Editing a nanobody against dual specificity protein phosphatase 15

An arginine on a helix borders a stretch of leucines, valines and alanines on dual specificity protein phosphatase 15, the vertebrate target of this nanobody. All structures and binding effects here are computed, not measured.

Target: MPNHKLPGTLFQVLDGLFLGNIRDSTDKEALQANNITHILSIHDTAREALEGITYLCIQAVDTPYQNITQHFKECIHFIHRCRLDGKCCLVHCLAGVSRSVTVVVAYMMTVTELTCEEALFAVKAARSCANPNLGFQQQLQIFQVTDLTEDISKCVRIRMKLRGQVGCVTKTN

Starting nanobody: QVQLVESGGGLVQAGGSLRLSCAASGSIANADFLGWYRQAPGKQRELVAAILIGGPTIYADSVKGRFTLSRDNAKNTVYLQMNSLKPEDTAVYYCNVLRIIPYWGQGTQVTVSS

Predicted complex (target, then binder):
Amino acid sequence: MPNHKLPGTLFQVLDGLFLGNIRDSTDKEALQANNITHILSIHDTAREALEGITYLCIQAVDTPYQNITQHFKECIHFIHRCRLDGKCCLVHCLAGVSRSVTVVVAYMMTVTELTCEEALFAVKAARSCANPNLGFQQQLQIFQVTDLTEDISKCVRIRMKLRGQVGCVTKTN
Amino acid sequence: QVQLVESGGGLVQAGGSLRLSCAASGSIANADFLGWYRQAPGKQRELVAAILIGGPTIYADSVKGRFTLSRDNAKNTVYLQMNSLKPEDTAVYYCNVLRIIPYWGQGTQVTVSS
Repeated sequence: MPNHKLPGTLFQVLDGLFLGNIRDSTDKEALQANNITHILSIHDTAREALEGITYLCIQAVDTPYQNITQHFKECIHFIHRCRLDGKCCLVHCLAGVSRSVTVVVAYMMTVTELTCEEALFAVKAARSCANPNLGFQQQLQIFQVTDLTEDISKCVRIRMKLRGQVGCVTKTN
Repeated sequence: QVQLVESGGGLVQAGGSLRLSCAASGSIANADFLGWYRQAPGKQRELVAAILIGGPTIYADSVKGRFTLSRDNAKNTVYLQMNSLKPEDTAVYYCNVLRIIPYWGQGTQVTVSS
């Protein structure tokens, strides 16, 4: 059954933020070409596969009952720290369709005021196969009304005070 | 820091047109997200229109066909052309630019009289 023909190309969602599948996560040429220094791996056997990469590994299955919301805060902080430092992050799962997309949608909702549906539309523009399972879509909607509180949004929008540094670095151009 | 200054708001009769401008103090060519939100009295702020990295444009269903979002990268300016205005379009309109973190303008009032 040829149900695993996945796009083999990294897809940029935001500046320095990429989505991909598990093959992308070990494709050293593609990672180097896109200056990927950080990998967020979220799937059922997530592990650090390459040396010289900064990892966040999250164990999660692609089913509607998997609690993925419990991981959003640490995933969002990992992605945002990377981007504030001017570096590039790949977020991936097995197929690059559901789990990784869900994390990226949560991140977009946090740094913008887009709804879940608007953020997912934006992700689909970069990666057309993006399709979180219905349970994850429901969890994103709950996240929109409960966890996108002043605390998370304020930290992200005012440069991640989680470092404890006075005058947090602001990237200017 | 990116500073955003909106202009072009005002009072207009229903059926009329306005063009909002948002001048940025820095380059908008590589922004993650460029757009307009609005907030009517007693309501939550909502997306009106946005240009995304890679080029697609999102419009709220309530403004599709009536509003057009555009940009001029040489002038670092984002425009919102608003045609066929209705009283329900009355709101403060905010320019928003995402460059890693979001930047917001102070807002410009649009009032549509019946």

Residues are numbered sequentially along each chain, not by an antibody scheme. Edits are always in the binder, and each mutant is built on and compared with the parent, the best design so far.

Q: Binder Phe33, Leu52 and Leu98 touch target Leu114, Ala122 and Val111 respectively, while Arg99 has no steady partner. Could phenylalanine 33 to histidine, leucine 52 to arginine, leucine 98 to phenylalanine and arginine 99 to glutamate cost the binder some grip?

A: Yes, the predicted grip loosens greatly. No reliable pose emerges. Polar side chains may suit these nonpolar partners poorly, but no single edit can be blamed.

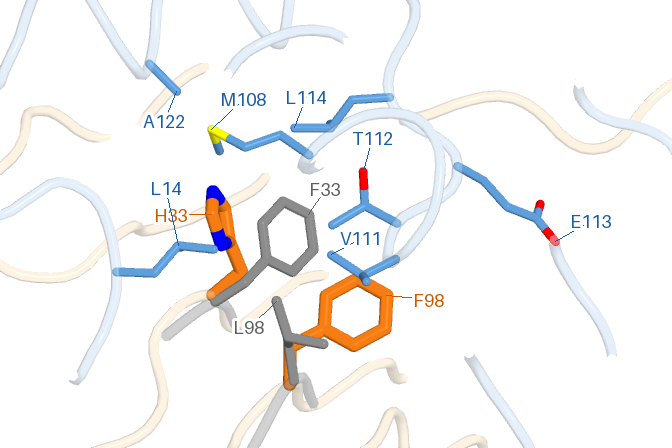
The edits at 33 and 98, laid onto the parent's pose near target Val111 and Leu114, with old side chains gray, new ones orange and the target blue. Throughout, dashed lines are the polar contacts of just the one model drawn; the text counts only contacts that most of the models share.

Q: Binder Phe33 and Leu52 meet target Leu114 and Ala122, while Ile101 grazes target His80, and Pro102 target Val111 and Arg157. With phenylalanine 33 to isoleucine, leucine 52 to histidine, isoleucine 101 to tyrosine and proline 102 to arginine, is binding tightened or loosened?

A: Much loosened, by the look of the model. The binder again has no dependable placement, so contacts cannot explain the loss.

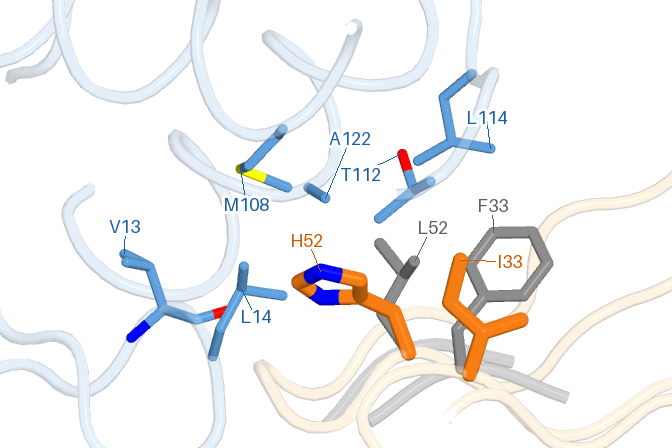
The edits at 33 and 52 near target Leu114 and Ala122.

Q: In CDR2, Leu52 rests on target Ala122 and Gly54 has no lasting contact. Were the binder to carry leucine 52 to phenylalanine and glycine 54 to threonine, how would it fare?

A: Far better than the parent, the prediction says, and both edits are kept. Phe52 spans target Leu114 and Ala122, while Thr54 reaches target Val13 and Ala126. Together they probably cover nonpolar surface that the smaller residues left open.

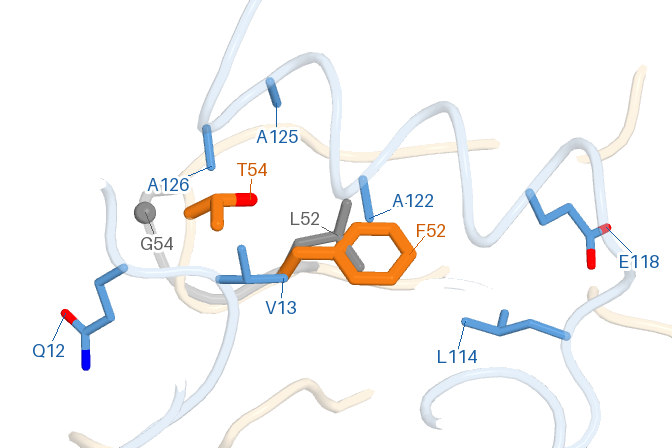
The edits at 52 and 54 near target Val13, Leu114, Ala122 and Ala126.

Q: In CDR3, Arg99 has no steady partner and Pro102 now leans on target Arg157. I'm worried arginine 99 to asparagine and proline 102 to aspartate might wreck binding. Should I be?

A: No, predicted binding hardly moves, and the parent stays. Asn99 is also unengaged, Asp102 grazes target Val111, and binder Leu98 adds target Thr112. Neither old side chain seems essential.

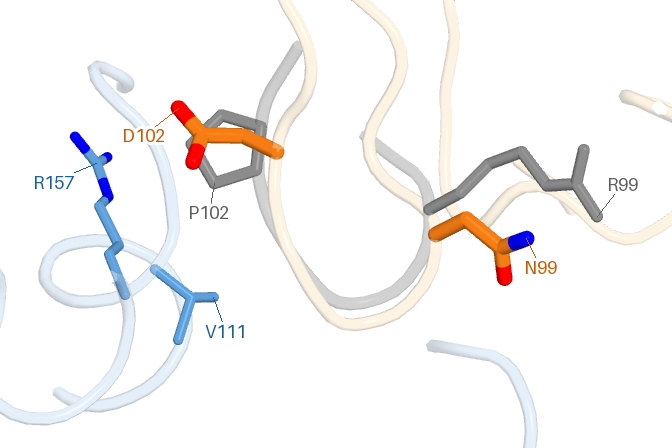
The edits at 99 and 102 with target Val111 and Arg157.

Q: Binder Leu98 covers target Val111, and Ile101 lies along target Arg157, Ile158 and Arg159. Does the mutant with leucine 98 to glycine and isoleucine 101 to valine bind less well than the parent?

A: Yes, far less well in the model. Gly98 holds nothing, Val101 moves to target Met160, and binder Pro102 leaves target Arg157. Losing leucine's hydrophobic cover is a plausible cause, though not an isolated one.

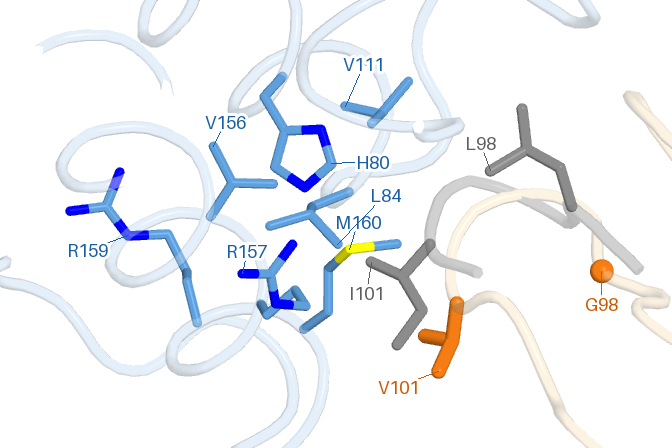
The edits at 98 and 101 near target Val111, Arg157 and Met160.

Q: Binder Arg99 remains unpartnered, with Pro102 against target Arg157. Do arginine 99 to lysine and proline 102 to serine reduce binding?

A: No, computed binding holds, and the parent is unchanged. Lys99 finds no partner, while Ser102 hydrogen-bonds to the backbone of target Val111. Binder Leu98 and Ile101 pick up target Thr112 and Met160, for no clear net gain.

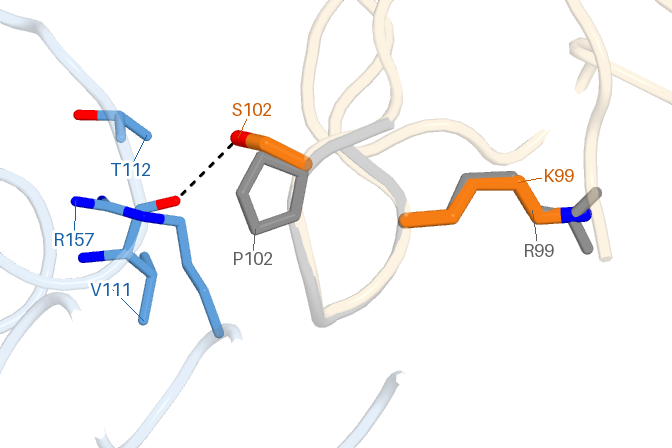
The edits at 99 and 102 near target Val111, Thr112 and Arg157.

Q: In CDR1, Asp32 touches target Leu14, hydrogen-bonds to the backbone of target Asp15 and forms a salt bridge with target Arg83. Could aspartate 32 to asparagine, with arginine 99 to lysine at the unengaged position, cost some grip?

A: Yes, the modelled grip loosens sharply. Asn32 keeps the hydrogen bond but loses the salt bridge, and a new bond from the Lys99 backbone to target Arg83 does not compensate. Since the previous mutant tolerated Lys99, the missing negative charge is the likely cause.

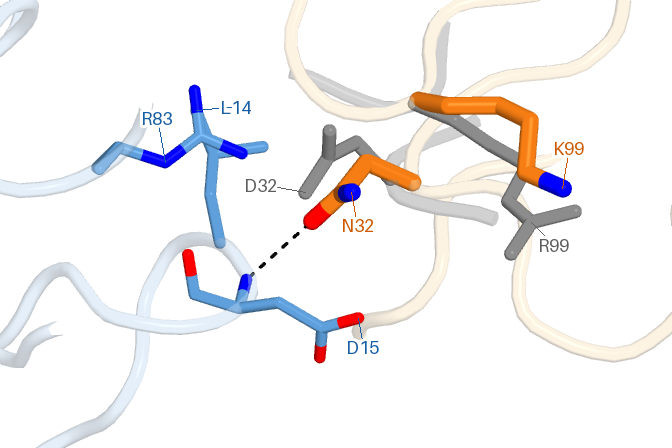
The edits at 32 and 99 with target Leu14, Asp15 and Arg83.

Q: Binder Ile58 sits on target Glu118 and Phe121, and Ile100 on target Arg83 and Leu84. With isoleucine 58 to leucine and isoleucine 100 to valine, is binding tightened or loosened?

A: Tightened, by the look of the prediction, and this becomes the parent. Both positions keep their partners. Binder Phe52 adds target Phe121, and Thr54 hydrogen-bonds to the backbone of target Ala122, so the reshaped side chains may let CDR2 settle better.

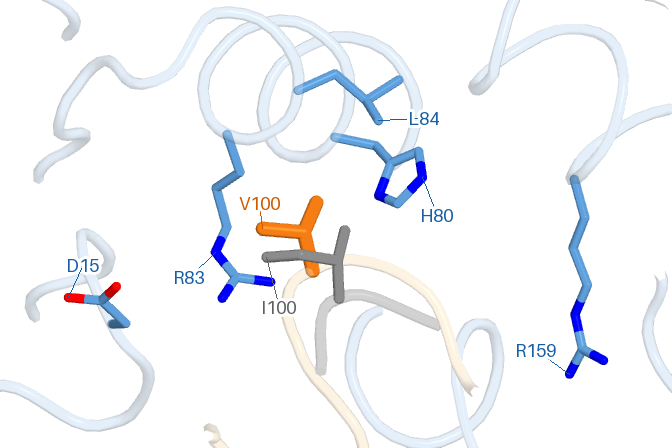
Isoleucine 100 to valine beside target Arg83 and Leu84.

Q: Binder Asp32 bridges to target Arg83, Phe33 covers target Thr112 and Leu114, Pro56 meets target Phe121 and Ala125, and Ile101 brushes target His80 and Leu84. How would aspartate 32 to threonine, phenylalanine 33 to valine, proline 56 to phenylalanine and isoleucine 101 to tyrosine fare?

A: Likely far worse than the parent, with no trustworthy pose computed. Removing the charge at 32 is one suspect among four edits.

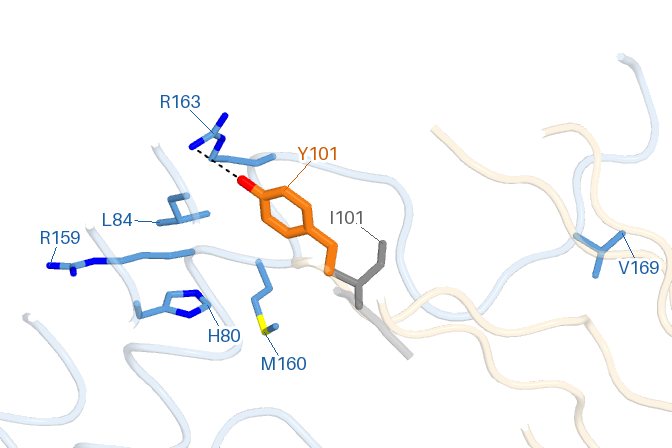
Isoleucine 101 to tyrosine near target His80, Leu84 and Met160.

Q: Binder Phe33 and Pro56 sit as just described, while Asn30 grazes target Asp15 and Pro102 target Val111. Should I worry about asparagine 30 to serine, phenylalanine 33 to methionine, proline 56 to valine and proline 102 to serine?

A: No, they are predicted to enhance binding, and all carry forward. Ser30 still grazes target Asp15, Met33 keeps target Leu114, Val56 covers target Ala125 and Ala126, and Ser102 bonds to the target Val111 backbone. The previous gains at binder Phe52 and Thr54 lapse. Valine may suit the small alanines, but credit belongs to the set.

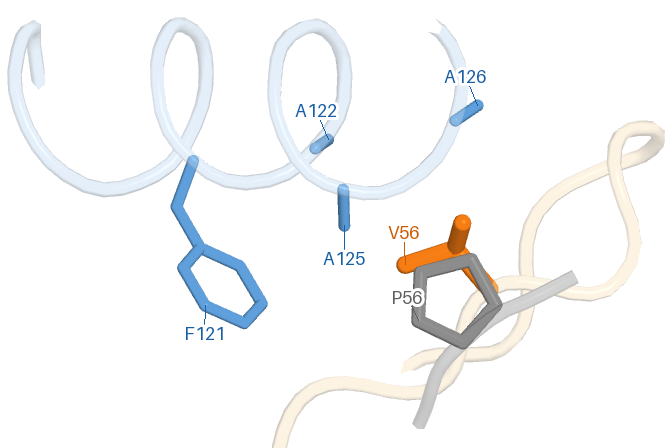
Proline 56 to valine near target Phe121, Ala125 and Ala126.

Q: Binder Ser30 skims target Asp15, and Asp32 pairs with target Arg83. Does the mutant with serine 30 to threonine and aspartate 32 to methionine bind less well?

A: Yes, it is expected to bind far less well. Thr30 loses touch, and Met32 lies on target Leu14 and Asp15 with neither salt bridge nor hydrogen bond. The pose shifts, pulling binder Ile53 off those two residues and Leu98 off target Val111. Aspartate probably anchors the arrangement.

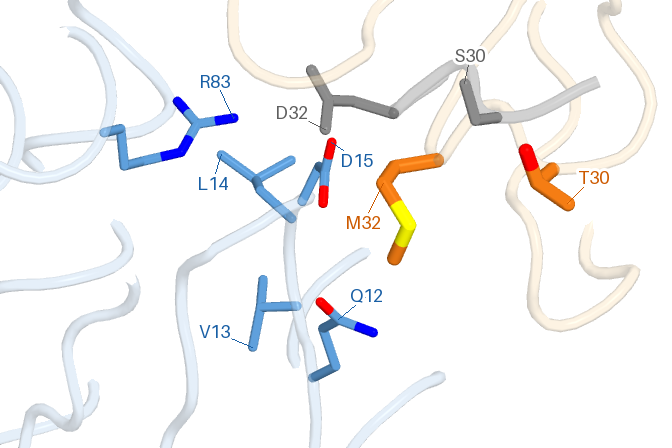
The edits at 30 and 32 near target Leu14, Asp15 and Arg83.

Q: Binder Phe52 covers target Leu114 and Ala122, while Thr54 now meets target Phe11, Val13 and Ala126. Do phenylalanine 52 to serine and threonine 54 to isoleucine reduce binding?

A: Yes, predicted binding falls steeply. Ser52 has no steady contact, and Ile54 keeps only target Ala126. Serine is probably too small and polar to replace the ring, and isoleucine may fit less neatly than threonine.

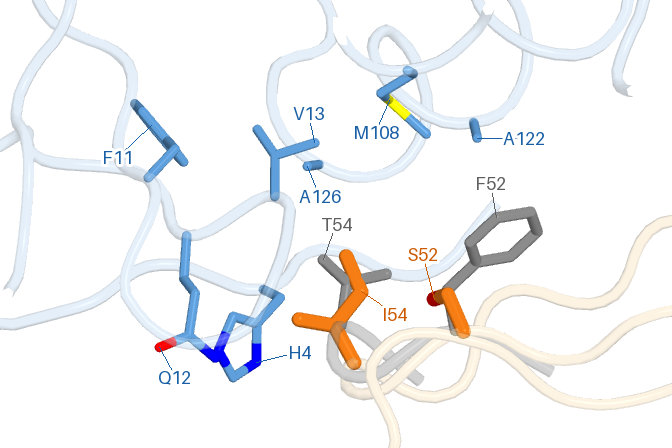
The edits at 52 and 54 near target Phe11, Val13, Ala122 and Ala126.

Q: Binder Thr54 has those same partners, and Ile101 rests on target Met160. Could threonine 54 to aspartate and isoleucine 101 to serine cost some grip?

A: Yes, the computed grip loosens. Ser101 still touches target Met160, but Asp54 only brushes target Ala125 and Ala126. A charge seems ill suited to this largely nonpolar spot.

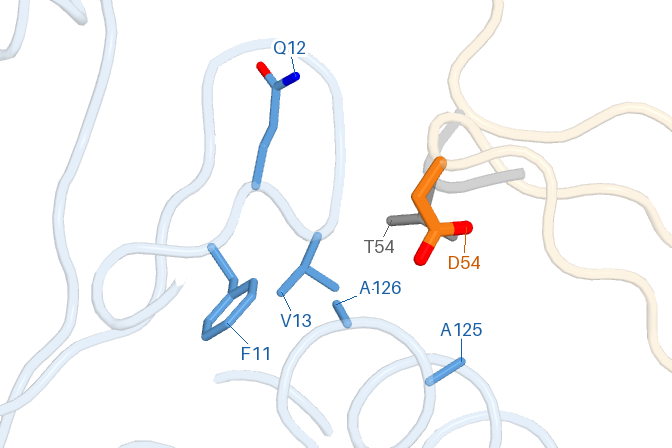
Threonine 54 to aspartate near target Val13, Ala125 and Ala126.

Q: Besides Thr54's contacts, binder Val56 covers target Ala125 and Ala126, Leu98 meets target Leu14, Val111 and Thr112, and Tyr103 is unengaged. With threonine 54 to histidine, valine 56 to tryptophan, leucine 98 to tryptophan and tyrosine 103 to glutamate, is binding tightened or loosened?

A: Greatly loosened, judging by the model. His54 bonds to the backbone of target Gln12 and Val13, Trp56 keeps only target Ala125, Trp98 retains its partners and Glu103 has none. Binder Leu47 leaves target Leu114, and Ser102 loses its hydrogen bond. The bulky rings may prevent close seating.

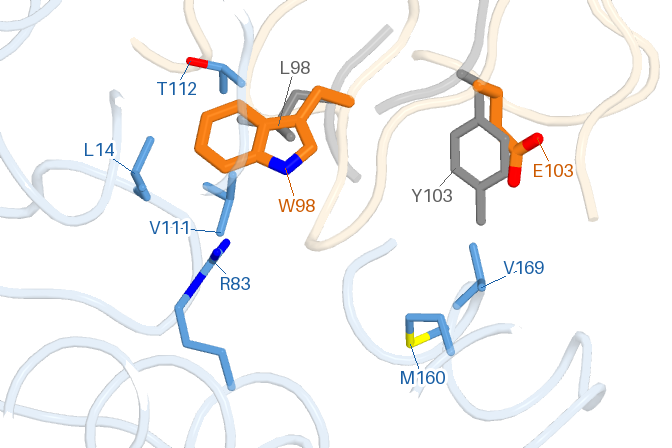
The edits at 98 and 103 near target Leu14, Val111 and Met160.

Q: Binder Ser30 skims target Asp15, and Ser102 bonds to the target Val111 backbone. How would serine 30 to arginine and serine 102 to aspartate fare?

A: Likely on par with the parent in predicted binding, so neither is kept. Arg30 forms a salt bridge with target Asp15, and Asp102 with target Arg159 and Arg163, while binder Phe52 trades target Leu114 for Phe121. These bridges may only repay the cost of shedding water.

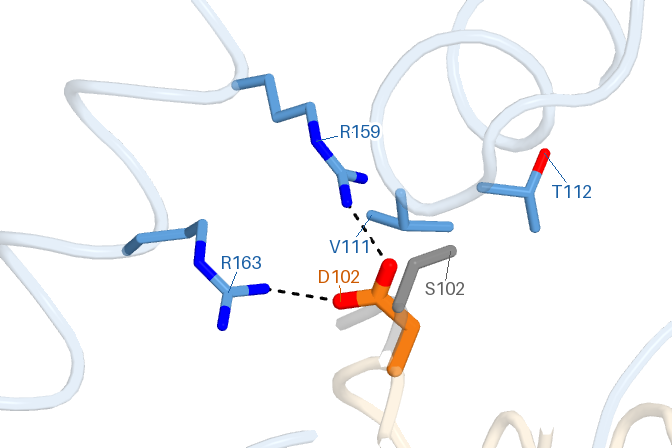
Serine 102 to aspartate near target Val111, Arg159 and Arg163.

Q: Binder Phe52 lies on target Leu114 and Ala122, and Leu98 on target Leu14, Val111 and Thr112. I'm worried about phenylalanine 52 to proline and leucine 98 to serine. Should I be?

A: Yes, binding is predicted to worsen greatly. Pro52 keeps only target Ala122, Ser98 makes glancing contact, and binder Leu47 and Leu58 lose target Leu114 and Glu118 respectively. Shrinking both side chains probably leaves hydrophobic surface unfilled.

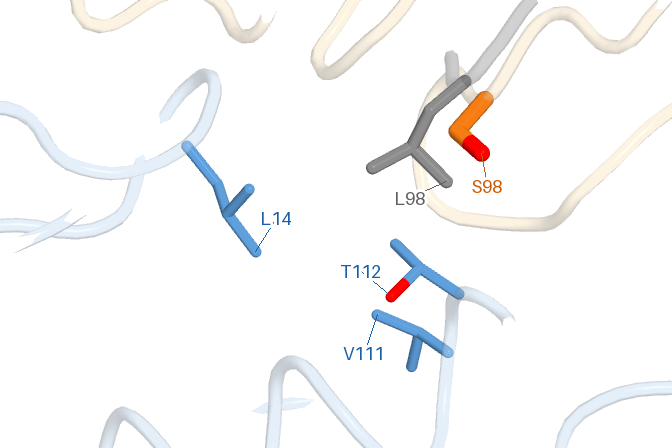
Leucine 98 to serine beside target Leu14, Val111 and Thr112.

The best design overall is the tenth mutant, predicted to bind far better than the start, with a confidently modelled interface. It carries Ser30, Met33, Phe52, Thr54, Val56, Leu58, Val100 and Ser102.

Final nanobody: QVQLVESGGGLVQAGGSLRLSCAASGSIASADMLGWYRQAPGKQRELVAAIFITGVTLYADSVKGRFTLSRDNAKNTVYLQMNSLKPEDTAVYYCNVLRVISYWGQGTQVTVSS

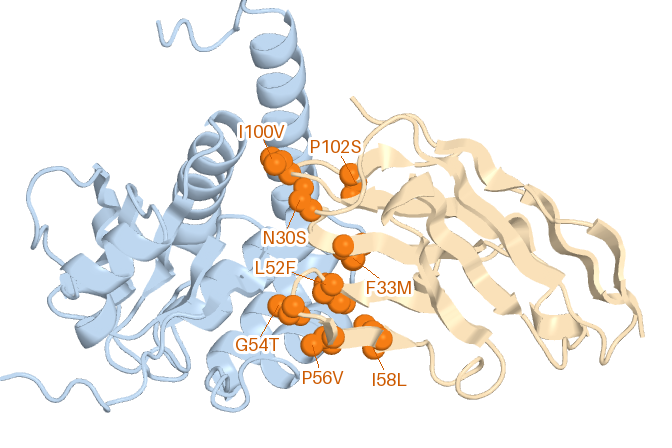
The final complex, with the target pale blue, the binder pale orange and side chains that differ from the start as orange spheres.

The predictions favor aspartate at binder position 32, facing target Arg83, and well-fitted hydrophobic packing nearby: phenylalanine at 52 over target Leu114 and Ala122, and leucine at 98 over target Leu14 and Val111. Compact threonine at 54 and valine at 56 suit the surface around target Ala126. Binder Met33, Ile53, Leu58 and Val100 extend the packing, while framework Tyr37, Arg45 and Trp104 meet target Glu113, untested by any edit.

Binder positions 30, 99 and 102 appear tolerant, and extra salt bridges at 30 and 102 bring no predicted gain. Though the evidence comes from combined edits, the predictions argue against neutralizing 32, placing small or polar residues at 52 or 98, charging 54, or crowding 54, 56 and 98 with large rings.